# Nanobody variants against a DUF5615 domain-containing protein

The target is a DUF5615 domain-containing protein from Halobacteriales: MKLLCDEHVPPAVANALRGEGIDAASLSEELGSGTKDTDLLDYAAKREYIILTNDTDFVGETGHAGILYYDDQQVSPRELAGAIRNVDDRLPDEELVDRTLFVPDGWV

The starting nanobody, numbered sequentially along its chain: QVQLQESGGGLVQPGGSLRLSCAASGSTFSLLYFGWYRQPPGKQREWVATIISKGSTVYADSVKGRFAISRDNAKNTVYLQMNDLKPEDTAVYYCNADTGSFLSWGQGTQVTVSS

Modelled complex:
């Protein structure tokens, strides 16, 4: 699983993902700040990145390799990373194409 | 395999309310997510709301405070309570269900908000 963390994902989450052995890239490091949602979707799709975001504007979008949505009001970096590890263990990446999964709930 | 049947659509005046139902039948209770989507006339289908197995809910900004998604696990049914309806809410409303492995869609129910 290759994740692209949008610019609002805390660094602690990205670090926790890497600690679980997940390839996590930061949008700000890859594309710089201020990237539009459509440019992010295109960039991620071309590179088969699954997008990790707390932005509801991504929910239900198509033309991507997968979206993982989390609610930032209840996020623990370790719990979120563990849930995403469980998604990776249970679903092949092709099953995530054009889907939005809600994490961590249901994946703990 | 999950089969979904929406109901409760109809014609309502602006400011009115409707309650949509989505009955799930088939395999099991192991559904992770129920969602409501809508397709306005001449537009692409858009997300409305999602309810997760533990009862957490997420809403599109356009419906926050007006719509409420709820779930009756005993009946395998999801509801969308729509209040303060506006002409912009006119659409075919679809429910879906996600098991983690499968995504199933209903056939849709028409909601028309017009004076």

All structures and binding outcomes here are computed predictions, not measurements.

## CDR1 and CDR2 around target F102

Problem: What's the verdict on the nanobody edits L32P, T50F and S56Y?

Solution: Unfavourable, with far weaker predicted binding, so the starting design remains the incumbent, the best so far. Its L32 in CDR1 rests against target W107. In CDR2, T50 meets target F102 and S56 hydrogen-bonds to target D105. The variant has no reliable pose. Proline may strain the loop, or the new rings may crowd the interface.

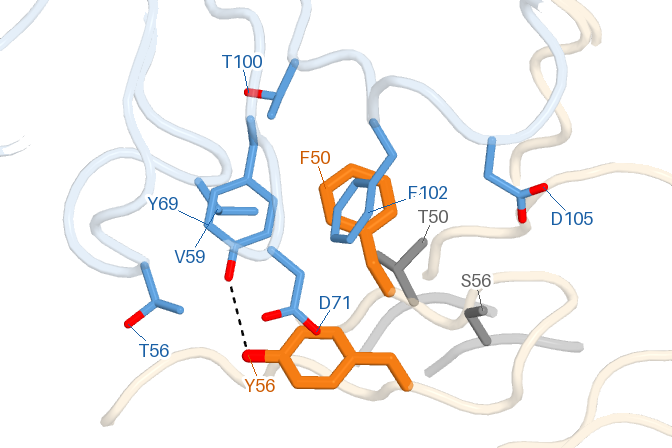
T50F and S56Y near target Y69, F102 and D105, with old side chains gray, new ones orange and target residues blue. Here and below, any dashes link polar atoms that lie close in one sampled model; the text goes by what most predictions agree on, which may be fewer bonds.

Problem: If I introduce Y33D, does predicted binding go down?

Solution: Yes, it drops sharply, and the edit is discarded. Binder Y33 in CDR1 lies against target L101 and F102, hydrogen-bonding to the latter's backbone and to target W107. The variant cannot be placed confidently. A small, charged aspartate probably makes a poor cover for this hydrophobic patch.

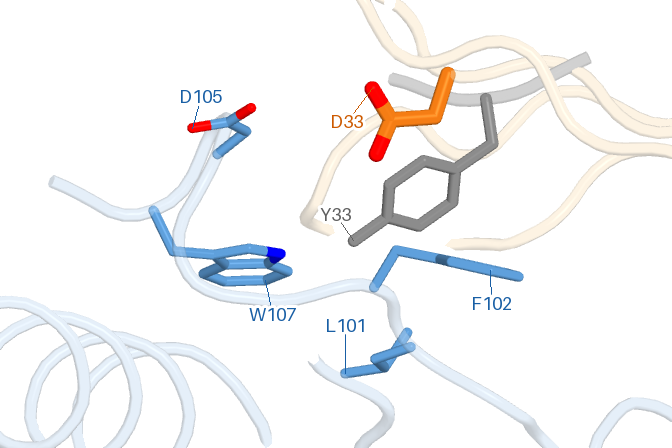
Y33D beside target L101, F102 and W107.

Problem: Do L32Y, Y33F and G100L together bring a predicted gain of affinity?

Solution: No, modelled affinity falls, and the incumbent stays. Phenylalanine keeps the ring at binder position 33 but cannot make its hydrogen bonds. The other edits add bulk beside target W107 and at CDR3's G100, whose backbone bonds to target R99. With no dependable pose, the cause remains open.

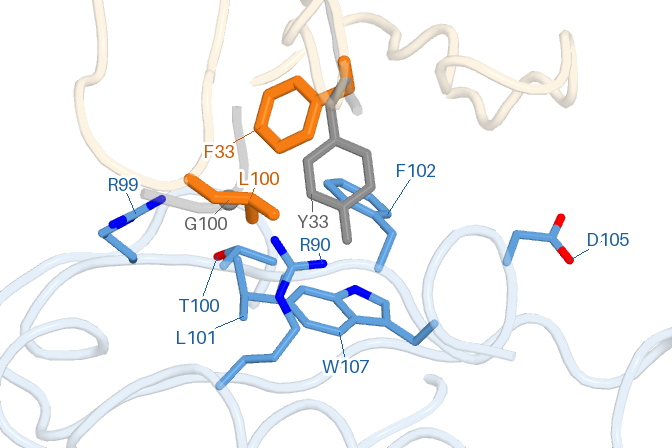
Y33F and G100L with target R99, L101, F102 and W107.

Problem: What's the verdict on L32D, Y33H, S56I and Y59D?

Solution: Unfavourable: predicted binding is much weaker, and none is kept. No convincing pose emerges. Polar replacements in CDR1 may suit target W107, L101 and F102 badly, while isoleucine cannot repeat binder S56's bond to target D105. Binder Y59 in CDR2 only grazes target T56.

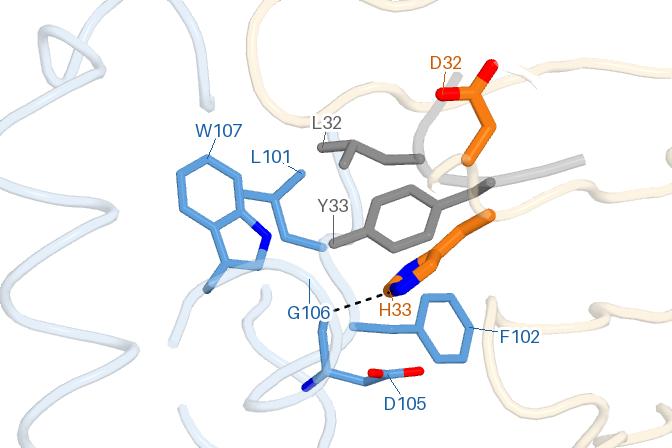
Y33H and L32D near target L101, F102 and W107.

Problem: If I introduce L32Y, Y33D, T50S and I52L, does modelled binding go down?

Solution: Yes, steeply, and the variant is set aside without a trustworthy pose. Binder T50 and I52 in CDR2 both contact target F102, and L32 contacts target W107. Y33D is already damaging alone, so this says little about its companions.

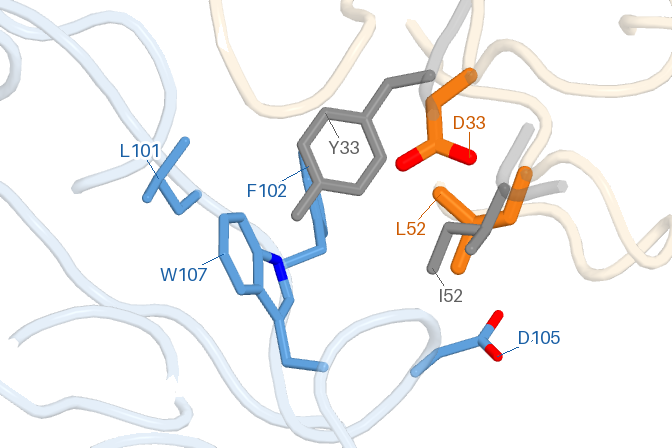
Y33D and I52L beside target L101, F102 and D105.

## CDR3 and its neighbouring loops

Problem: Is T99D a predicted gain-of-affinity substitution?

Solution: Yes, computed affinity improves, and this variant becomes the incumbent. Binder T99 in CDR3 has no lasting target contact, and the aspartate only brushes target R90. Meanwhile, the hydrogen bonds from binder S56 to target D105 and from binder G100 to target R99 disappear. The contacts do not explain the gain, though attraction to the target's arginines may contribute.

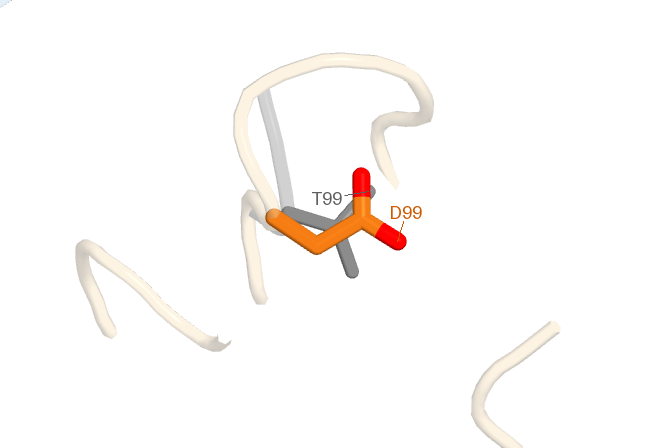
T99D, with no target residue close enough to be drawn.

Problem: What's the verdict on Y33R, G100I and F102V?

Solution: Unfavourable, with a large predicted loss and no change of incumbent. The pose becomes uncertain. Arginine puts charge where binder Y33 covers target L101 and F102. In CDR3, G100 and the binder's own F102 only skim target R99, but isoleucine could crowd a spot that glycine fits.

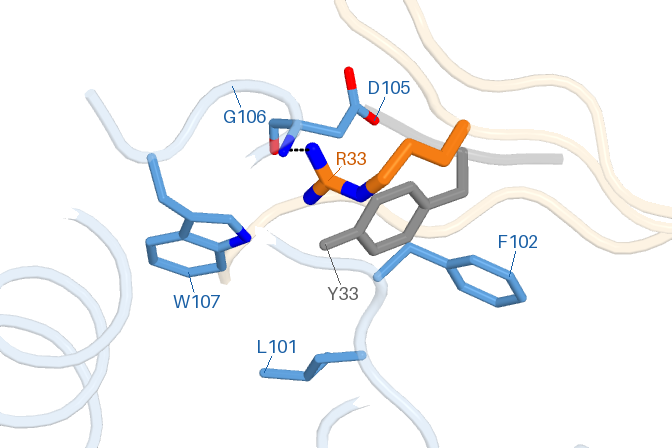
Y33R near target L101, F102 and W107.

Problem: If I introduce Y33L, Y59F, D98E and F102L, does predicted binding go down?

Solution: Yes, it drops heavily, and the edits are rejected. No reliable pose remains to show why. Leucine lacks binder Y33's flat ring, and glutamate lengthens CDR3's D98, possibly disturbing its salt bridge with target R99. The other edits alter marginal contacts.

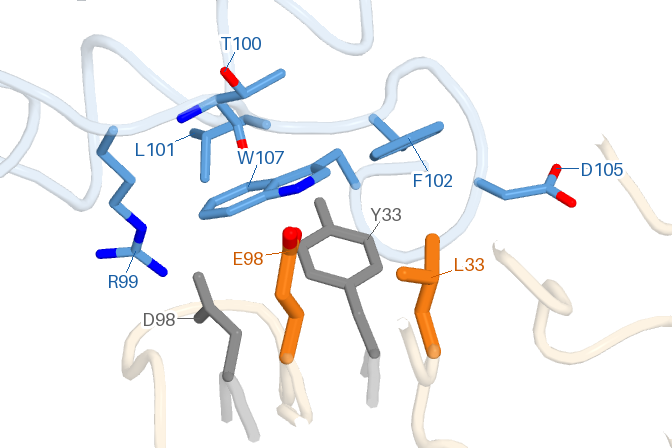
Y33L and D98E with target R99, L101 and F102.

Problem: Do I52L, S56K, S101D and F102R bring a predicted gain of affinity?

Solution: Yes, modelled affinity rises, and all pass into the new incumbent. Binder S56 and S101 scarcely reach the target beforehand. Now K56 packs against target D71 and forms a salt bridge with it, while D101 in CDR3 pairs with target R90 and makes a backbone hydrogen bond to target R99. Binder L52 preserves the contacts with target F102 and D105, and R102 remains peripheral. Complementary charges plausibly explain the gain, but no edit is isolated.

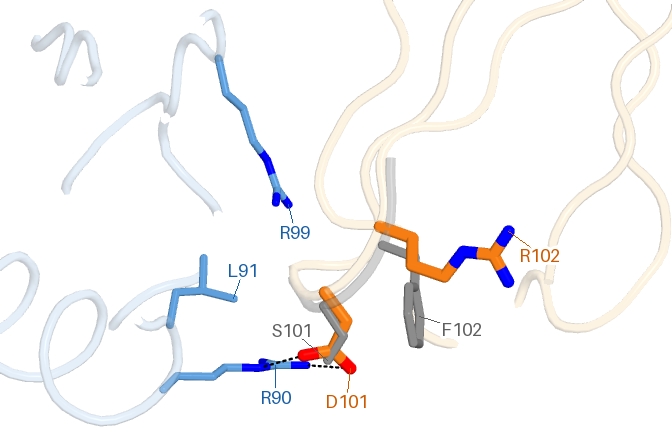
S101D and F102R near target R90, L91 and R99.

Problem: What's the verdict on L52M, K56R, V58H and D101K?

Solution: Unfavourable: computed binding is far weaker, so the incumbent stands. The variant finds no secure pose. D101K sets a positive charge where the binder pairs with target R90, suggesting repulsion. However, the CDR2 edits also alter side chains touching target F102, D71 and Y69.

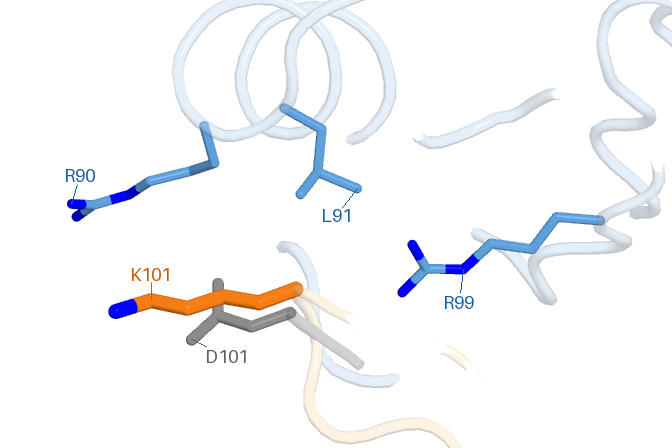
D101K with target R90, L91 and R99.

Problem: If I introduce T50I, D101G and R102Y, does modelled binding go down?

Solution: Yes, by a wide margin, and none is retained. The pose is again unresolved. Glycine cannot supply binder D101's salt bridge to target R90, isoleucine enlarges binder T50 against target F102, and tyrosine removes a charge near target R99. Their effects cannot be separated.

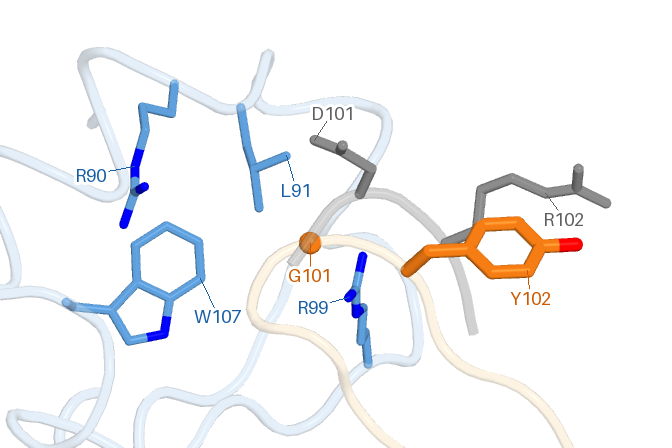
D101G and R102Y near target R90 and R99.

Problem: Is L103Q a predicted gain-of-affinity substitution?

Solution: No, expected affinity is essentially unchanged, and the incumbent stays. Binder L103 in CDR3 has no persistent target contact, whereas glutamine settles against target R99. An added contact need not bring a gain.

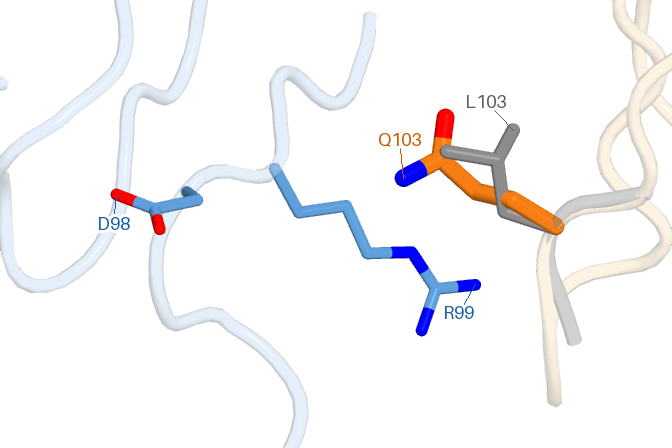
L103Q beside target D98 and R99.

## The CDR1 and CDR2 face and its rim

Problem: What's the verdict on L52N?

Solution: Unfavourable, with much weaker predicted binding, so leucine stays. Binder L52 nestles against target F102 and D105, while the variant has no credible pose. Asparagine is similar in size but polar, which suggests that the target's ring needs a hydrophobic neighbour here.

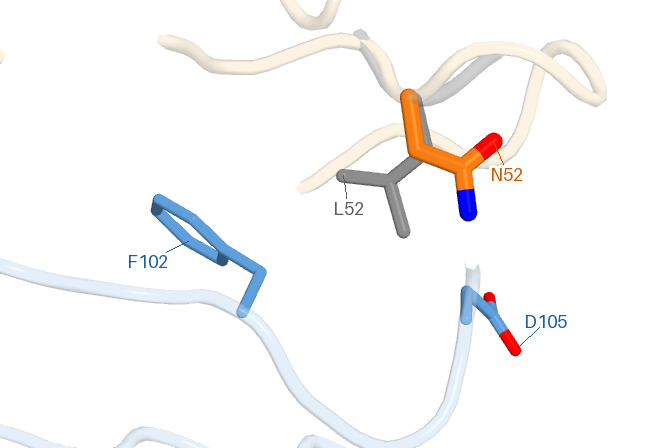
L52N with target F102 and D105, the variant laid onto the earlier design's pose.

Problem: If I introduce Y33L, K56R and G100D, does computed binding go down?

Solution: Yes, it falls a long way, and the variant is dropped. It cannot be positioned with confidence. The binder loses its ring against target L101 and F102, changes the shape of target D71's partner, and gains a side chain close to target R90, R99 and W107. Any of these could matter.

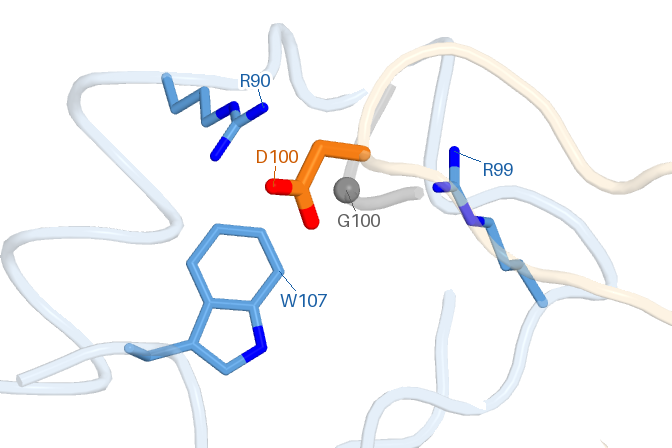
G100D near target R90, R99 and W107, the variant laid onto the earlier design's pose.

Problem: Do L32R, Y33G, K56N and D98N bring a predicted gain of affinity?

Solution: No, modelled affinity is greatly reduced, and the incumbent remains. The pose shifts. Binder R32 loses leucine's hold on target G106 and W107, G33 merely grazes target D105, and the salt bridges to target D71 and R99 vanish. Binder N98 instead bonds to the backbone of target F102 and D105, while binder W47 and V58 move onto target F102. These new contacts apparently cannot repay the losses.

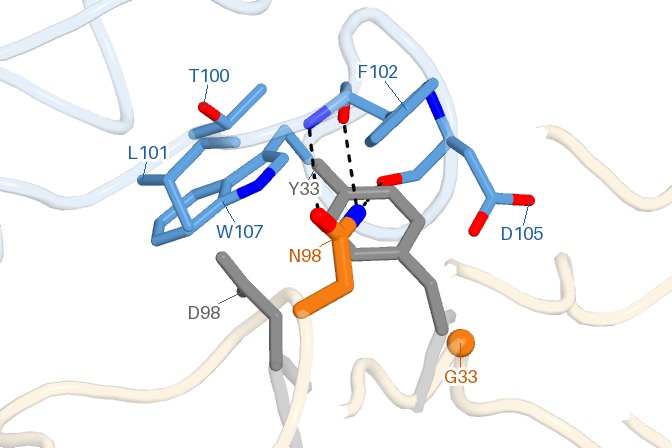
D98N and Y33G with target L101, F102 and D105, the old binder laid onto the new pose.

Problem: What's the verdict on L31I, Y33F and L103Q?

Solution: Favourable: predicted binding improves, making this the incumbent. Binder F33 still covers target L101 and F102 without tyrosine's hydrogen bond, so the ring seems to matter more than the hydroxyl. Binder Q103 leans on target R99, and position 31 in CDR1 has no steady contact before or after. L103Q is neutral alone, and the contacts do not reveal the source of the gain.

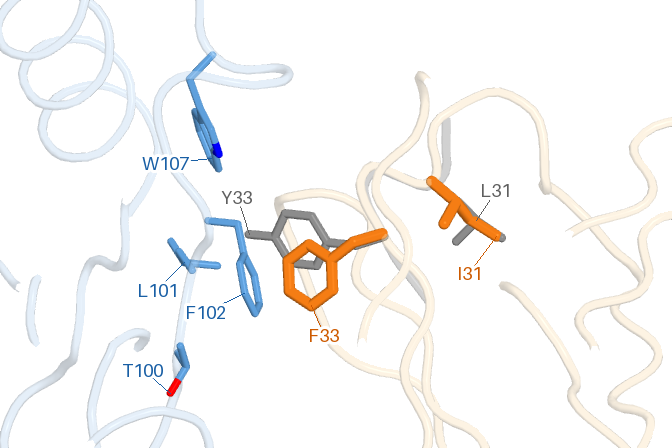
Y33F and L31I with target L101, F102 and W107.

Problem: If I introduce F29S, S30G and K54S, does predicted binding go down?

Solution: No, it holds about steady, and the edits are not adopted. Binder positions 29 and 30 in CDR1 still make no stable contact, while S54 in CDR2 now brushes target D105. Binder K56 leaves target D71 for a salt bridge with target D105, perhaps an even trade.

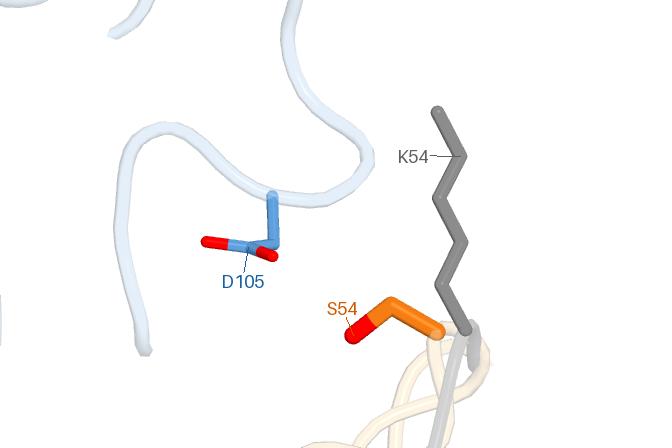
K54S beside target D105.

## The whole interface

The best design overall carries L31I, Y33F, I52L, S56K, T99D, S101D, F102R and L103Q: QVQLQESGGGLVQPGGSLRLSCAASGSTFSILFFGWYRQPPGKQREWVATILSKGKTVYADSVKGRFAISRDNAKNTVYLQMNDLKPEDTAVYYCNADDGDRQSWGQGTQVTVSS

It is predicted to bind far better than the start, with moderate confidence in its modelled interface.

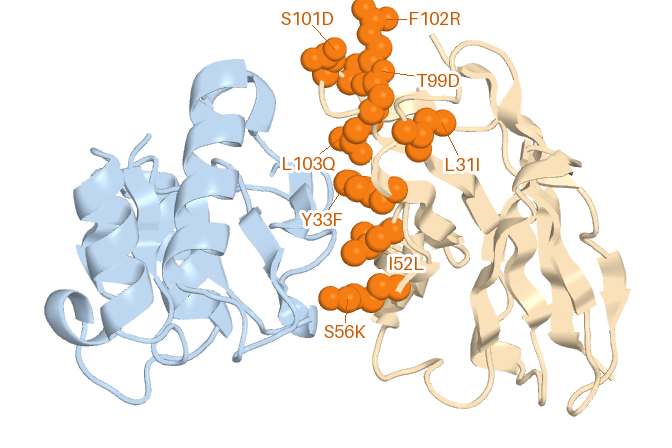
The final complex, with the target pale blue, the binder pale orange and side chains that differ from the start as orange spheres.

The predictions favour hydrophobic cover for target L101 and F102: phenylalanine or tyrosine at binder position 33, and leucine or isoleucine at 52, alongside T50. Binder L32 covers target G106 and W107, V58 meets target Y69, and framework Y37 and W47 rest on the target's T56 to G60 stretch, though none of these is tested alone.

Around this core, the predictions favour complementary charges. Binder K56 reaches a target aspartate, D98 pairs with target R99, and D101 pairs with target R90, to which D99 also makes a backbone hydrogen bond.

The clearest things to avoid are aspartate at binder position 33 and asparagine at 52. Replacing binder G100 or removing the acid at 98 or 101 also accompanies predicted losses, though only in combination with other edits.